Side-chain substitutions in a nanobody directed at a Bacillus GntR C-terminal domain

The site on this GntR C-terminal domain-containing protein from Bacillus sp. AFS040349 poses a problem of mixed chemistry. Its largely helical surface sets a cluster of glutamates beside neutral polar groups and hydrophobic side chains, so a binder has to cover nonpolar surface without stranding charges or hydrogen-bonding groups. All statements about binding are inferred from predicted structures, and neither the structures nor the outcomes were measured.

Target sequence: MGMERIKKHGIDTELLEEMQNILKQMKEVKDVYSYTQLNHSFHMCLINMSKSETVKNMYLRLGWPLLRIQSVSFAKEGNIEKSINEHQLIINLLNEQKLDELSDLIVKHNEDVIVSVQKVLRS

Starting nanobody: QVQLVESGGGLVQPGRSLRLSCAASGYIISFMYIAWYRQAPGKQRELVASITTSGRIKYADSVKGRFTISRDNGKNTVYLQMNSLKPEDTAVYYCNVEWFEYWGQGTQVTVSS

Computed backbone of the complex, before any changes:
């Protein structure tokens, strides 16, 4: 749904510019706390680019519990670097307007988030 | 554990100035979209000014040239400088991390002779 709206309405260049700035900061921060907040802002830009209030409201409802769970995942060795690479690929695909490939990447990314949440909840 | 606290409101005469502050804890404001909203009685809450992670600023047309949004990352605080205040600016002012569902009590601004 969100990717279909981007295909229909085009890419919001102001949001893409903000995502690029956020990614630059994600590469610079050293701590999980800062990284997790930047990651949230990156995803909100992508969600707003889709212009879907339904997707946005679902993400907002998850809110702070999601950030806490994500911070546990990002604390694991290698996960921040993997996340940076995925976010860079998202930006590259947006810049190249390869929206079908981007859709596949976002699905894979969401599946990995679900797996990470399940691991935290097993405690 | 996470909060935004608005302050600096008051009763002032038309043409005067006020400076609102939004102090954050638990958030790093330079990583977030921050906005000031206002709500007058019987009206919908409206965007007044916003500042993005890269420093991009937007203003509502009704306040352009009179209001200035800024942030101090060292104090983790966002400001709204309100000059040349008019009775139409009377409202409760809220700061918000855009796209989080967090709204504090706000700070009342009343512009009246």
């Amino acid at each position: 749904m969100g990717m279909e709206r981007i295909k229909k309405h085009g890419i919001d260049t102001e949001l893409l510019e903000e995502m690029q700035n956020i990614l630059k900061q994600m590469k610079e921060v050293k701590d999980v706390y800062s990284y997790t907040q930047l990651n949230h802002s990156f995803h909100m830009c992508l969600i707003n680019m889709s212009k879907s209030e339904t997707v946005k409201n679902m993400y907002l409802r998850l809110g702070w519990p999601l950030l806490r769970i994500q911070s546990v995942s990002f604390a694991k060795e290698g996960n921040i670097e993997k996340s940076i690479n995925e976010h860079q690929l998202i930006i590259n695909l947006l810049n190249e307007q390869k929206l079908d490939e981007l859709s596949d990447l976002i699905v894979k990314h969401n599946e990995d988030v679900i797996v990470s949440v399940q691991k935290v909840l097993r405690s | 554990q996470v909060q935004l606290v608005e302050s600096g409101g008051g009763l002032v005469q038309p043409g005067r100035s006020l400076r609102l502050s939004c102090a954050a804890s638990g958030y790093i404001i330079s990583f977030m979209y921050i906005a000031w909203y206002r709500q007058a009685p019987g009206k919908q809450r409206e965007l007044v000014a916003s500042i993005t992670t890269s420093g991009r600023i937007k203003y509502a047309d009704s306040v352009k040239g009179r209001f200035t949004i800024s942030r101090d990352n060292g104090k983790n605080t966002v400001y709204l400088q309100m000059n040349s205040l008019k009775p139409e600016d009377t409202a409760v002012y809220y700061c918000n991390v855009e796209w989080f569902e967090y709204w504090g009590q706000g700070t009342q601004v009343t512009v009246s002779s």

Residues are numbered sequentially along each chain, not by an antibody scheme, and CDR1, CDR2 and CDR3 are the nanobody's binding loops. Each candidate is built on, and compared with, the best design so far.

(1) Ser54Arg is predicted to impair binding. In the starting design, this CDR2 serine hydrogen-bonds to the target's Glu18 and lies against its Asn21. With arginine, no reliable binding arrangement emerges. A positive charge might seem suited to nearby glutamates, but the long side chain may not fit where serine does. Ser54 stays.

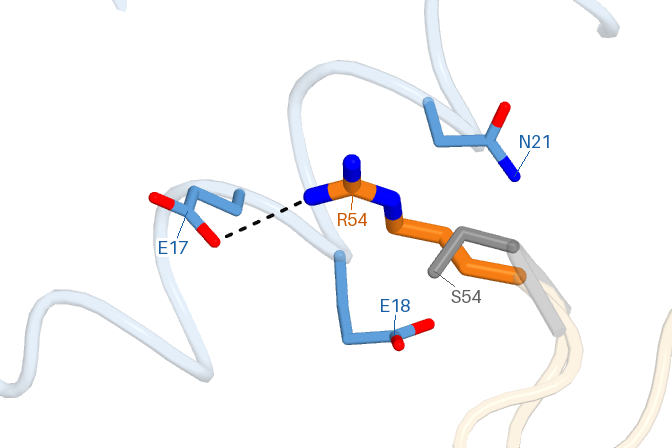
Ser54Arg near target Glu17, Glu18 and Asn21, with the old side chain in gray, the new one in orange and target residues in blue. These views use one predicted model apiece and draw its polar contacts as dashes; the text goes by what most predictions agree on, which may be fewer bonds.

(2) With Tyr33Phe, predicted binding is stronger. Both rings at this CDR1 position rest against the target's Glu18 and Cys45, while the binder's Thr53 loses a backbone hydrogen bond to Glu18. The contacts do not explain the gain, although shedding a hydroxyl with no target partner could make burial less costly. Phe33 is carried forward.

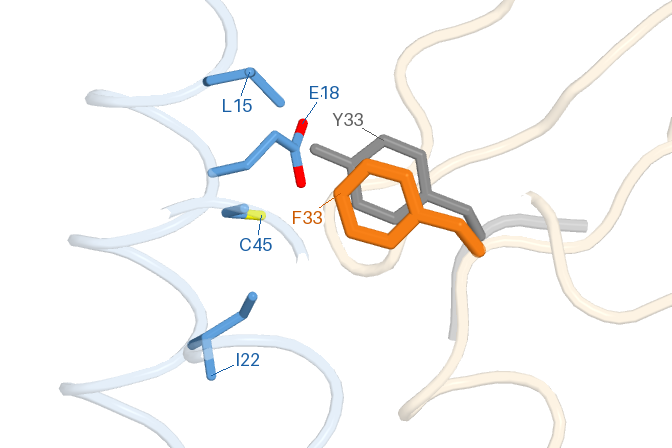
Tyr33Phe with target Leu15, Glu18, Ile22 and Cys45.

(3) Gly26Leu/Ser30Leu sends computed binding sharply down. In CDR1, the backbone of Gly26 hydrogen-bonds to the target's Tyr33 and Gln37, whereas Ser30 has no consistent contact. The candidate cannot be placed on the target with confidence. Glycine may allow a loop shape that leucine resists, but neither substitution is tested alone. Both are dropped.

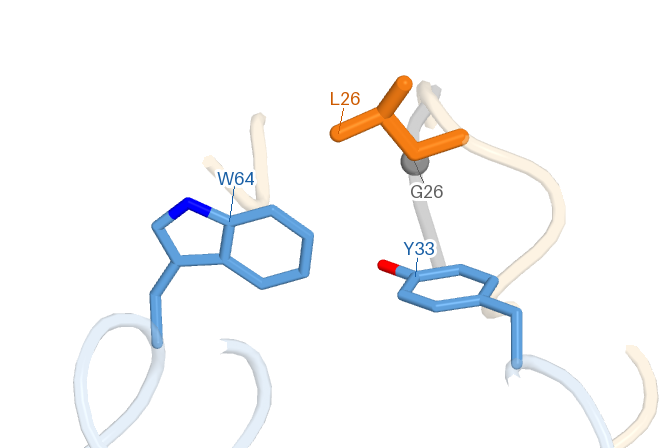
Gly26Leu, with the variant laid onto the earlier design's pose, near target Tyr33 and Trp64.

(4) Thr52Arg/Glu98Pro is predicted to improve binding. In CDR2, Thr52 hydrogen-bonds to the target's Glu18, whereas arginine forms salt bridges with both Glu14 and Glu18. In CDR3, proline replaces a glutamate that has no lasting contact and only grazes the target's Lys56. Elsewhere, the binder's Tyr27 gains hydrogen bonds to the target backbone at Gln37 and Ser41, and its Phe33 loses contact with Glu18 and Cys45. Charge pairing, loop stiffening or both could contribute, and the pair is kept.

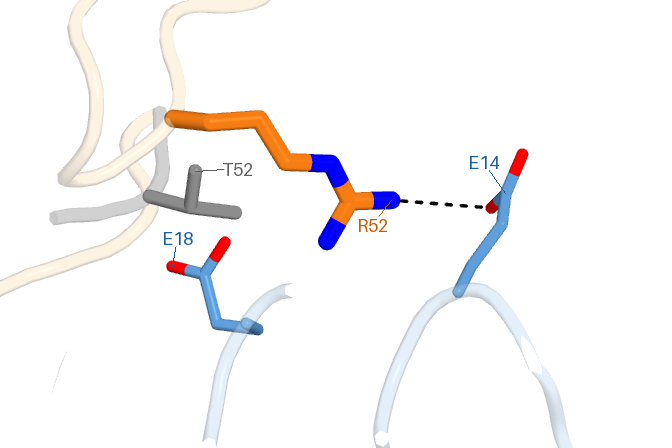
Thr52Arg with target Glu14 and Glu18.

(5) For Glu101Asp, computed binding goes up. At this stage the CDR3 glutamate forms a salt bridge with the target's Lys56, and the shorter aspartate makes no persistent contact. The binder's Ile28 gains contact with target Ser34, and its Trp99 gains Ile22 while losing Asn48. These shifts do not clearly account for the result, but the salt bridge appears dispensable. Asp101 is retained.

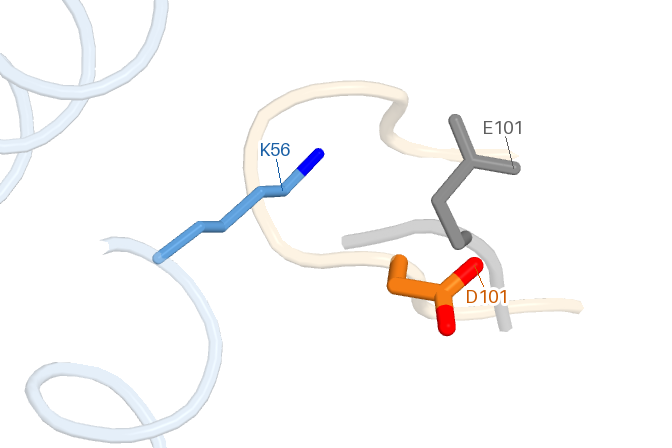
Glu101Asp beside target Lys56.

(6) Predicted binding is much weaker with Phe31Tyr/Thr53Gly, which is discarded. Phe31, in CDR1, nestles among the target's Gln25, Ser34, Gln37 and Leu38, and its backbone hydrogen-bonds to Ser41. Tyrosine keeps only Gln25 and Leu38 and adds Val29. In CDR2, glycine gives up the hydrogen bonds that Thr53 makes to target Glu18 and Asn21. The binder's Gly26 and Tyr27 also lose hydrogen bonds. Both loops suffer, so the cost cannot be assigned to one substitution.

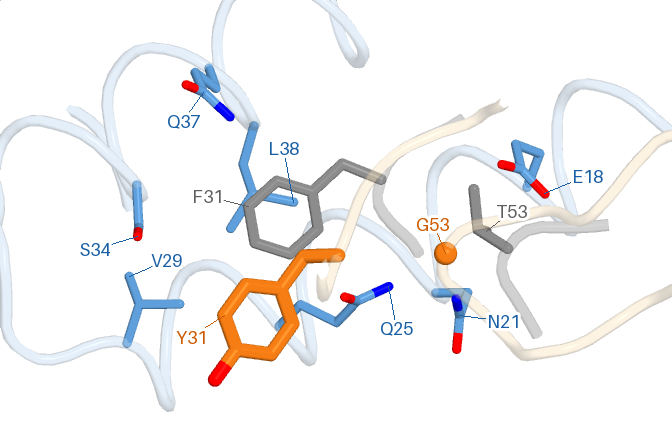
Phe31Tyr/Thr53Gly with target Glu18, Asn21, Gln25, Val29, Ser34, Gln37 and Leu38.

(7) Ile28Leu/Phe31Leu is predicted to be highly damaging and is not kept. In CDR1, Leu28 preserves the backbone hydrogen bond to the target's Gln37 but leaves Ser34. Leu31 still meets target Ser34, Gln37 and Leu38, yet loses Gln25 and the bond to Ser41. The binder's Tyr27 again loses its bonds to the target backbone. Both substitutions conserve hydrophobicity, which suggests that shape also matters along this helix.

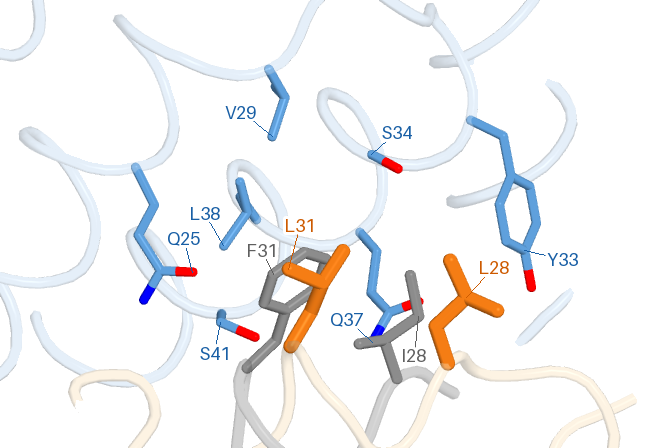
Ile28Leu/Phe31Leu with target Gln25, Val29, Tyr33, Ser34, Gln37, Leu38 and Ser41.

(8) With Phe31Pro/Thr53Val, computed binding falls steeply. Of the phenylalanine's target partners, proline retains only Gln25, and it has no backbone NH to donate. Valine resembles threonine in shape and lies against the target's Glu18 and Ile22, but the hydrogen bonds to Glu18 and Asn21 disappear. New contacts from the binder's Trp99 apparently do not compensate, and the pair is set aside.

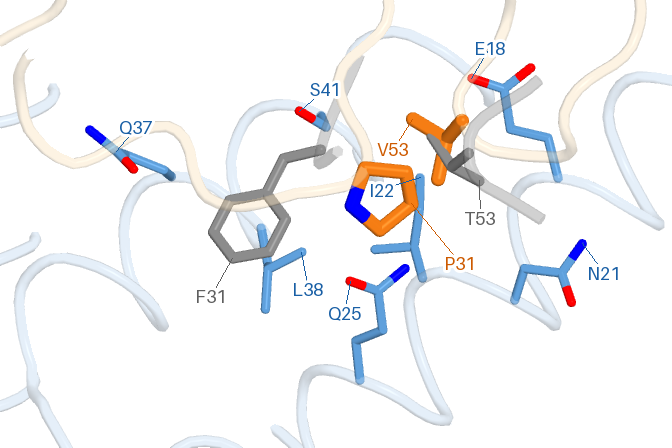
Phe31Pro/Thr53Val with target Glu18, Asn21, Ile22, Gln25, Gln37, Leu38 and Ser41.

(9) Phe31His/Lys58His is predicted to impair binding severely. The candidate finds no dependable position on the target, so its contacts cannot be assessed. Histidine is smaller and more polar than phenylalanine. Being mostly uncharged at neutral pH, it is also unlikely to reproduce the salt bridge from CDR2 Lys58 to the target's Glu14. Either could matter, and neither substitution is adopted.

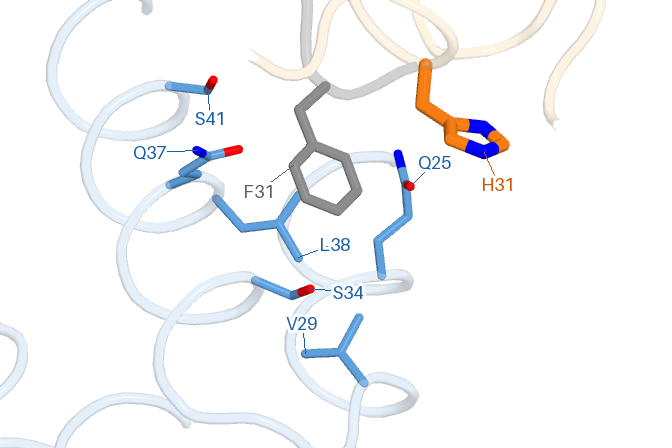
Phe31His, with the variant laid onto the earlier design's pose, near target Gln25, Val29, Ser34, Gln37, Leu38 and Ser41.

(10) Gly26Asp/Phe31Trp makes predicted binding far weaker and is rejected. Tryptophan keeps most of the phenylalanine's contacts and adds a hydrogen bond to the target's Gln37. The binder as a whole shifts, however: Asp26 loses the backbone bond to Gln37 and only skims target Leu60 and Trp64, while Tyr27 moves from Gln37 to Leu60. The new charge or the larger ring could be displacing CDR1.

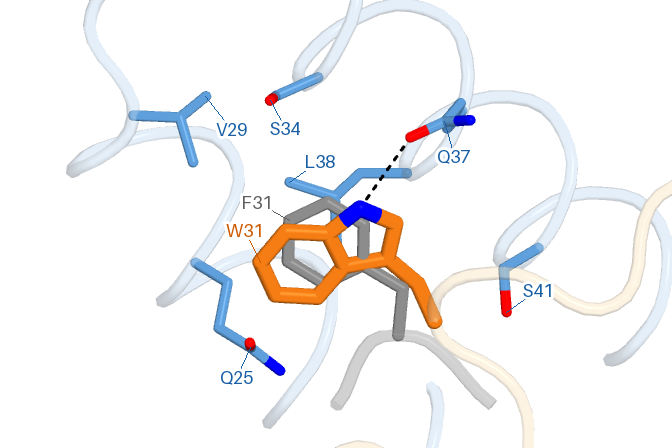
Phe31Trp with target Gln25, Val29, Ser34, Gln37, Leu38 and Ser41.

(11) Arg56Lys is predicted to be tolerated, with essentially no change in binding. Either residue at this CDR2 position forms a salt bridge with the target's Glu17, which suggests that a positive charge on a flexible side chain is sufficient. The best design so far keeps Arg56.

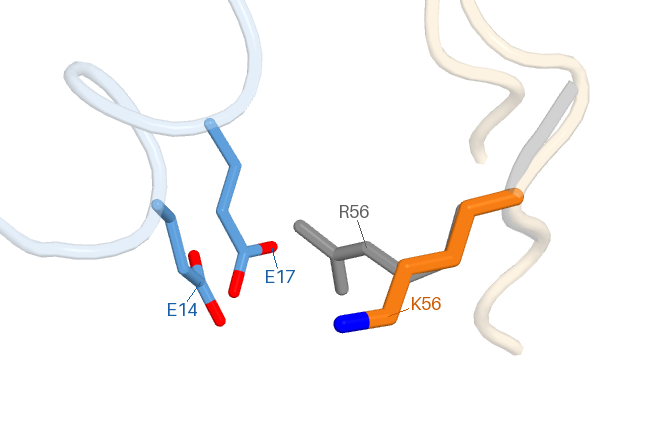
Binder Arg56Lys with target Glu14 and Glu17.

(12) Computed binding drops a long way with Gly26Arg/Tyr27Trp. The binder's Tyr27 lies against the target's Gln37, His40 and Trp64 and hydrogen-bonds to Gln37 and Ser41. Tryptophan, bulkier and lacking the hydroxyl, meets Leu60 instead as the binder shifts. Arg26 loses the bond to Gln37 and makes only glancing contact with target Arg61, Gly63 and Trp64. CDR1 seems to slip from its seat, and both substitutions are dropped.

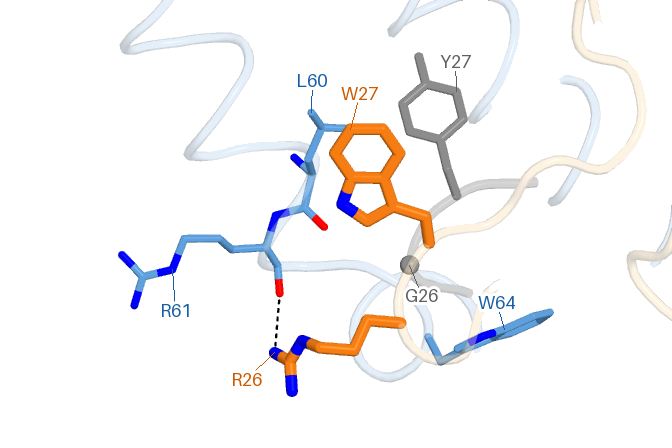
Gly26Arg/Tyr27Trp, with the old binder laid onto the new pose, near target Leu60, Arg61 and Trp64.

(13) With Tyr27Leu, predicted binding is much weaker. Leucine merely brushes the target's Tyr33 and Gln37 and makes none of the tyrosine's hydrogen bonds. Farther away, the binder's Arg52 loses its salt bridge with target Glu14. This single substitution isolates position 27 and suggests that its ring and hydroxyl help to seat the whole binder. Tyr27 remains.

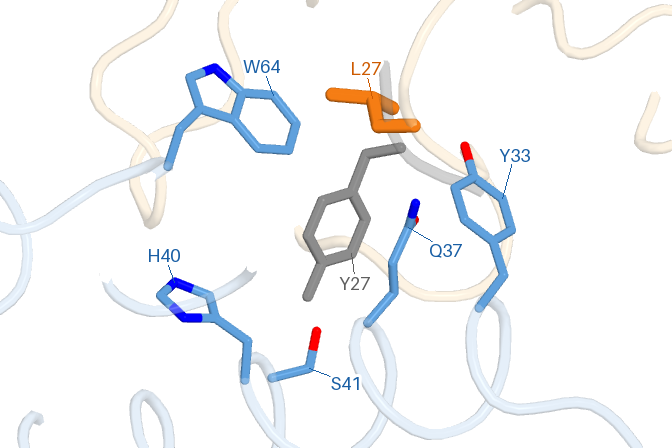
Tyr27Leu with target Tyr33, Gln37, His40, Ser41 and Trp64.

(14) Met32Ile/Trp99Tyr is predicted to be advantageous and is carried forward. In CDR3, Trp99 covers the target's Leu15, Glu18, Ile22 and Cys45. Tyrosine gives up Ile22 but adds contact with Asn48, including a backbone hydrogen bond. In CDR1, Met32 has no regular partner, and isoleucine lightly touches target Glu18 and Ser41. The backbones of the binder's Ser30 and Ser54 gain bonds to target Gln25 and Asn21, respectively. The smaller ring may let the loops settle better, though the credit belongs to the pair.

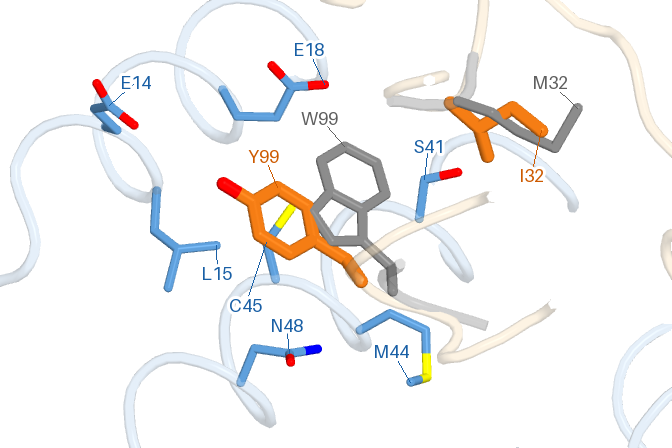
Met32Ile/Trp99Tyr with target Glu14, Leu15, Glu18, Ser41, Met44, Cys45 and Asn48.

(15) Phe100Ala is predicted to be very damaging. The CDR3 phenylalanine sits against the target's His40, Ser41 and Met44, whereas alanine has only marginal contact with Met44, Asn48, Lys56 and Leu60. The binder's Ser30 also loses its bond to target Gln25. A methyl group probably leaves unfilled the space that the ring occupies, and Phe100 is kept.

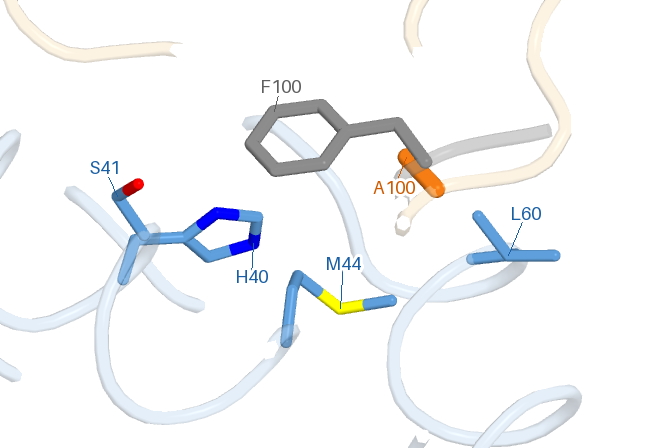
Phe100Ala with target His40, Ser41, Met44 and Leu60.

(16) Ile28Arg leaves computed binding about level. Arginine loses the isoleucine's contacts with the target's Tyr33 and Ser34 but preserves the backbone hydrogen bond to Gln37. This CDR1 position therefore seems to depend little on a hydrophobic side chain, which points toward Phe31Leu as the likelier cause of the loss in candidate 7, without proving it. Ile28 stays.

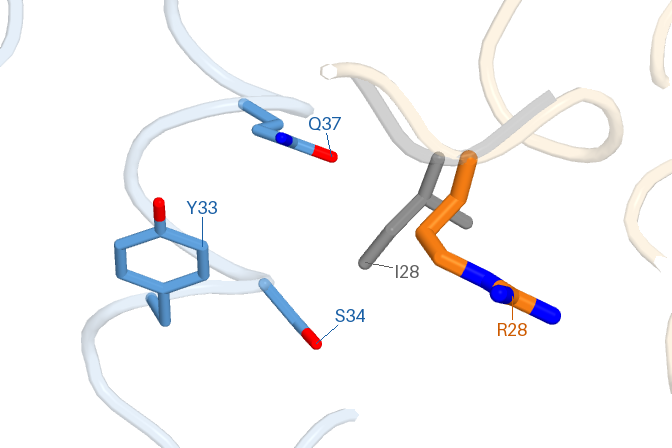
Ile28Arg with target Tyr33, Ser34 and Gln37.

(17) For Phe100Ile/Asp101Lys, predicted binding is far weaker. Isoleucine touches the target's Met44 and Leu60 but abandons His40 and Ser41. Lysine replaces an aspartate that only grazes target Lys56, and it forms a salt bridge with Glu53. That new pairing does not rescue the candidate, which is discarded. The result is consistent with a need for the ring at position 100, although the charge reversal may also contribute.

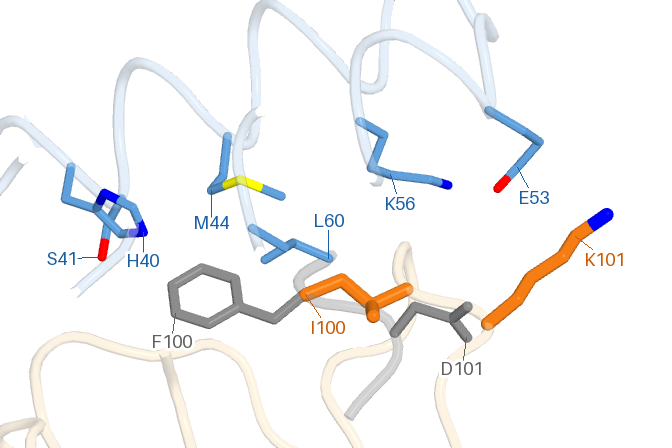
Phe100Ile/Asp101Lys with target His40, Ser41, Met44, Glu53, Lys56 and Leu60.

(18) Phe33Val/Arg52Leu is predicted to be tolerated, with no clear gain or loss. Valine rests against the target's Glu18, which the binder's Phe33 only skims. Leucine also contacts Glu18 but forfeits the arginine's salt bridges to Glu14 and Glu18. Those bridges are thus not essential in this setting, although the substitutions could offset each other. The pair is not adopted.

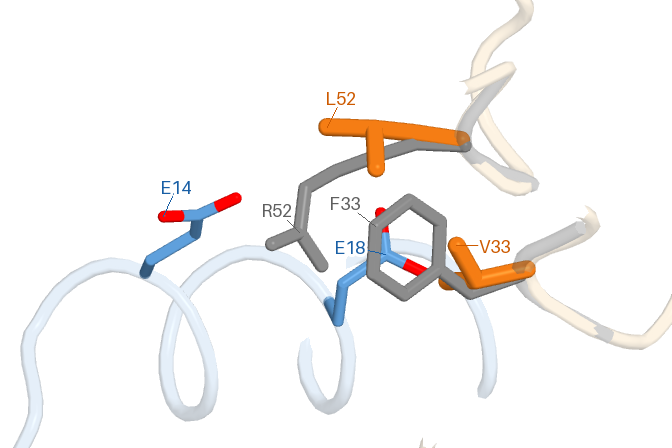
Phe33Val/Arg52Leu with target Glu14 and Glu18.

The best design overall is candidate 14, which combines Met32Ile/Tyr33Phe/Thr52Arg/Glu98Pro/Trp99Tyr/Glu101Asp. Its predicted binding is much stronger than that of the starting nanobody, and its interface is modelled with confidence.

Final nanobody: QVQLVESGGGLVQPGRSLRLSCAASGYIISFIFIAWYRQAPGKQRELVASIRTSGRIKYADSVKGRFTISRDNGKNTVYLQMNSLKPEDTAVYYCNVPYFDYWGQGTQVTVSS

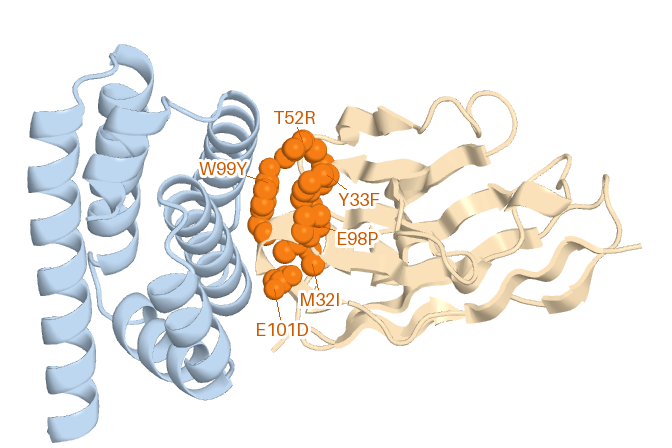
The whole final complex, with the target in pale blue, the binder in pale orange and the side chains that differ from the start as orange spheres.

For this target, the predictions favor aromatic side chains fitted along the helix that carries Gln37 and Ser41. The clearest cases are the binder's Tyr27, which hydrogen-bonds to the target's Gln37, His40 and Ser41, and its Phe100, which covers His40, Ser41 and Met44. Phenylalanine at binder position 31 and glycine at 26 also appear preferred, although they are only ever replaced alongside another substitution. Tyrosine at 99 suits the patch around target Leu15, Cys45 and Asn48, at least together with the binder's Ile32.

At the acidic end of the site, the predictions favor small hydroxyl-bearing residues at binder positions 53 and 54, facing the target's Glu18 and Asn21. Positive side chains at 52, 56 and 58 pair with the glutamates, with lysine acceptable at 56 and leucine at 52 when valine occupies 33. Position 28 accepts arginine as well as isoleucine, and aspartate is preferred to glutamate at 101. The changes to avoid are arginine at 54, bulk at 26, and small or aliphatic replacements for the rings at 27, 31 and 100. An added salt bridge is not, by itself, a dependable route to stronger predicted binding.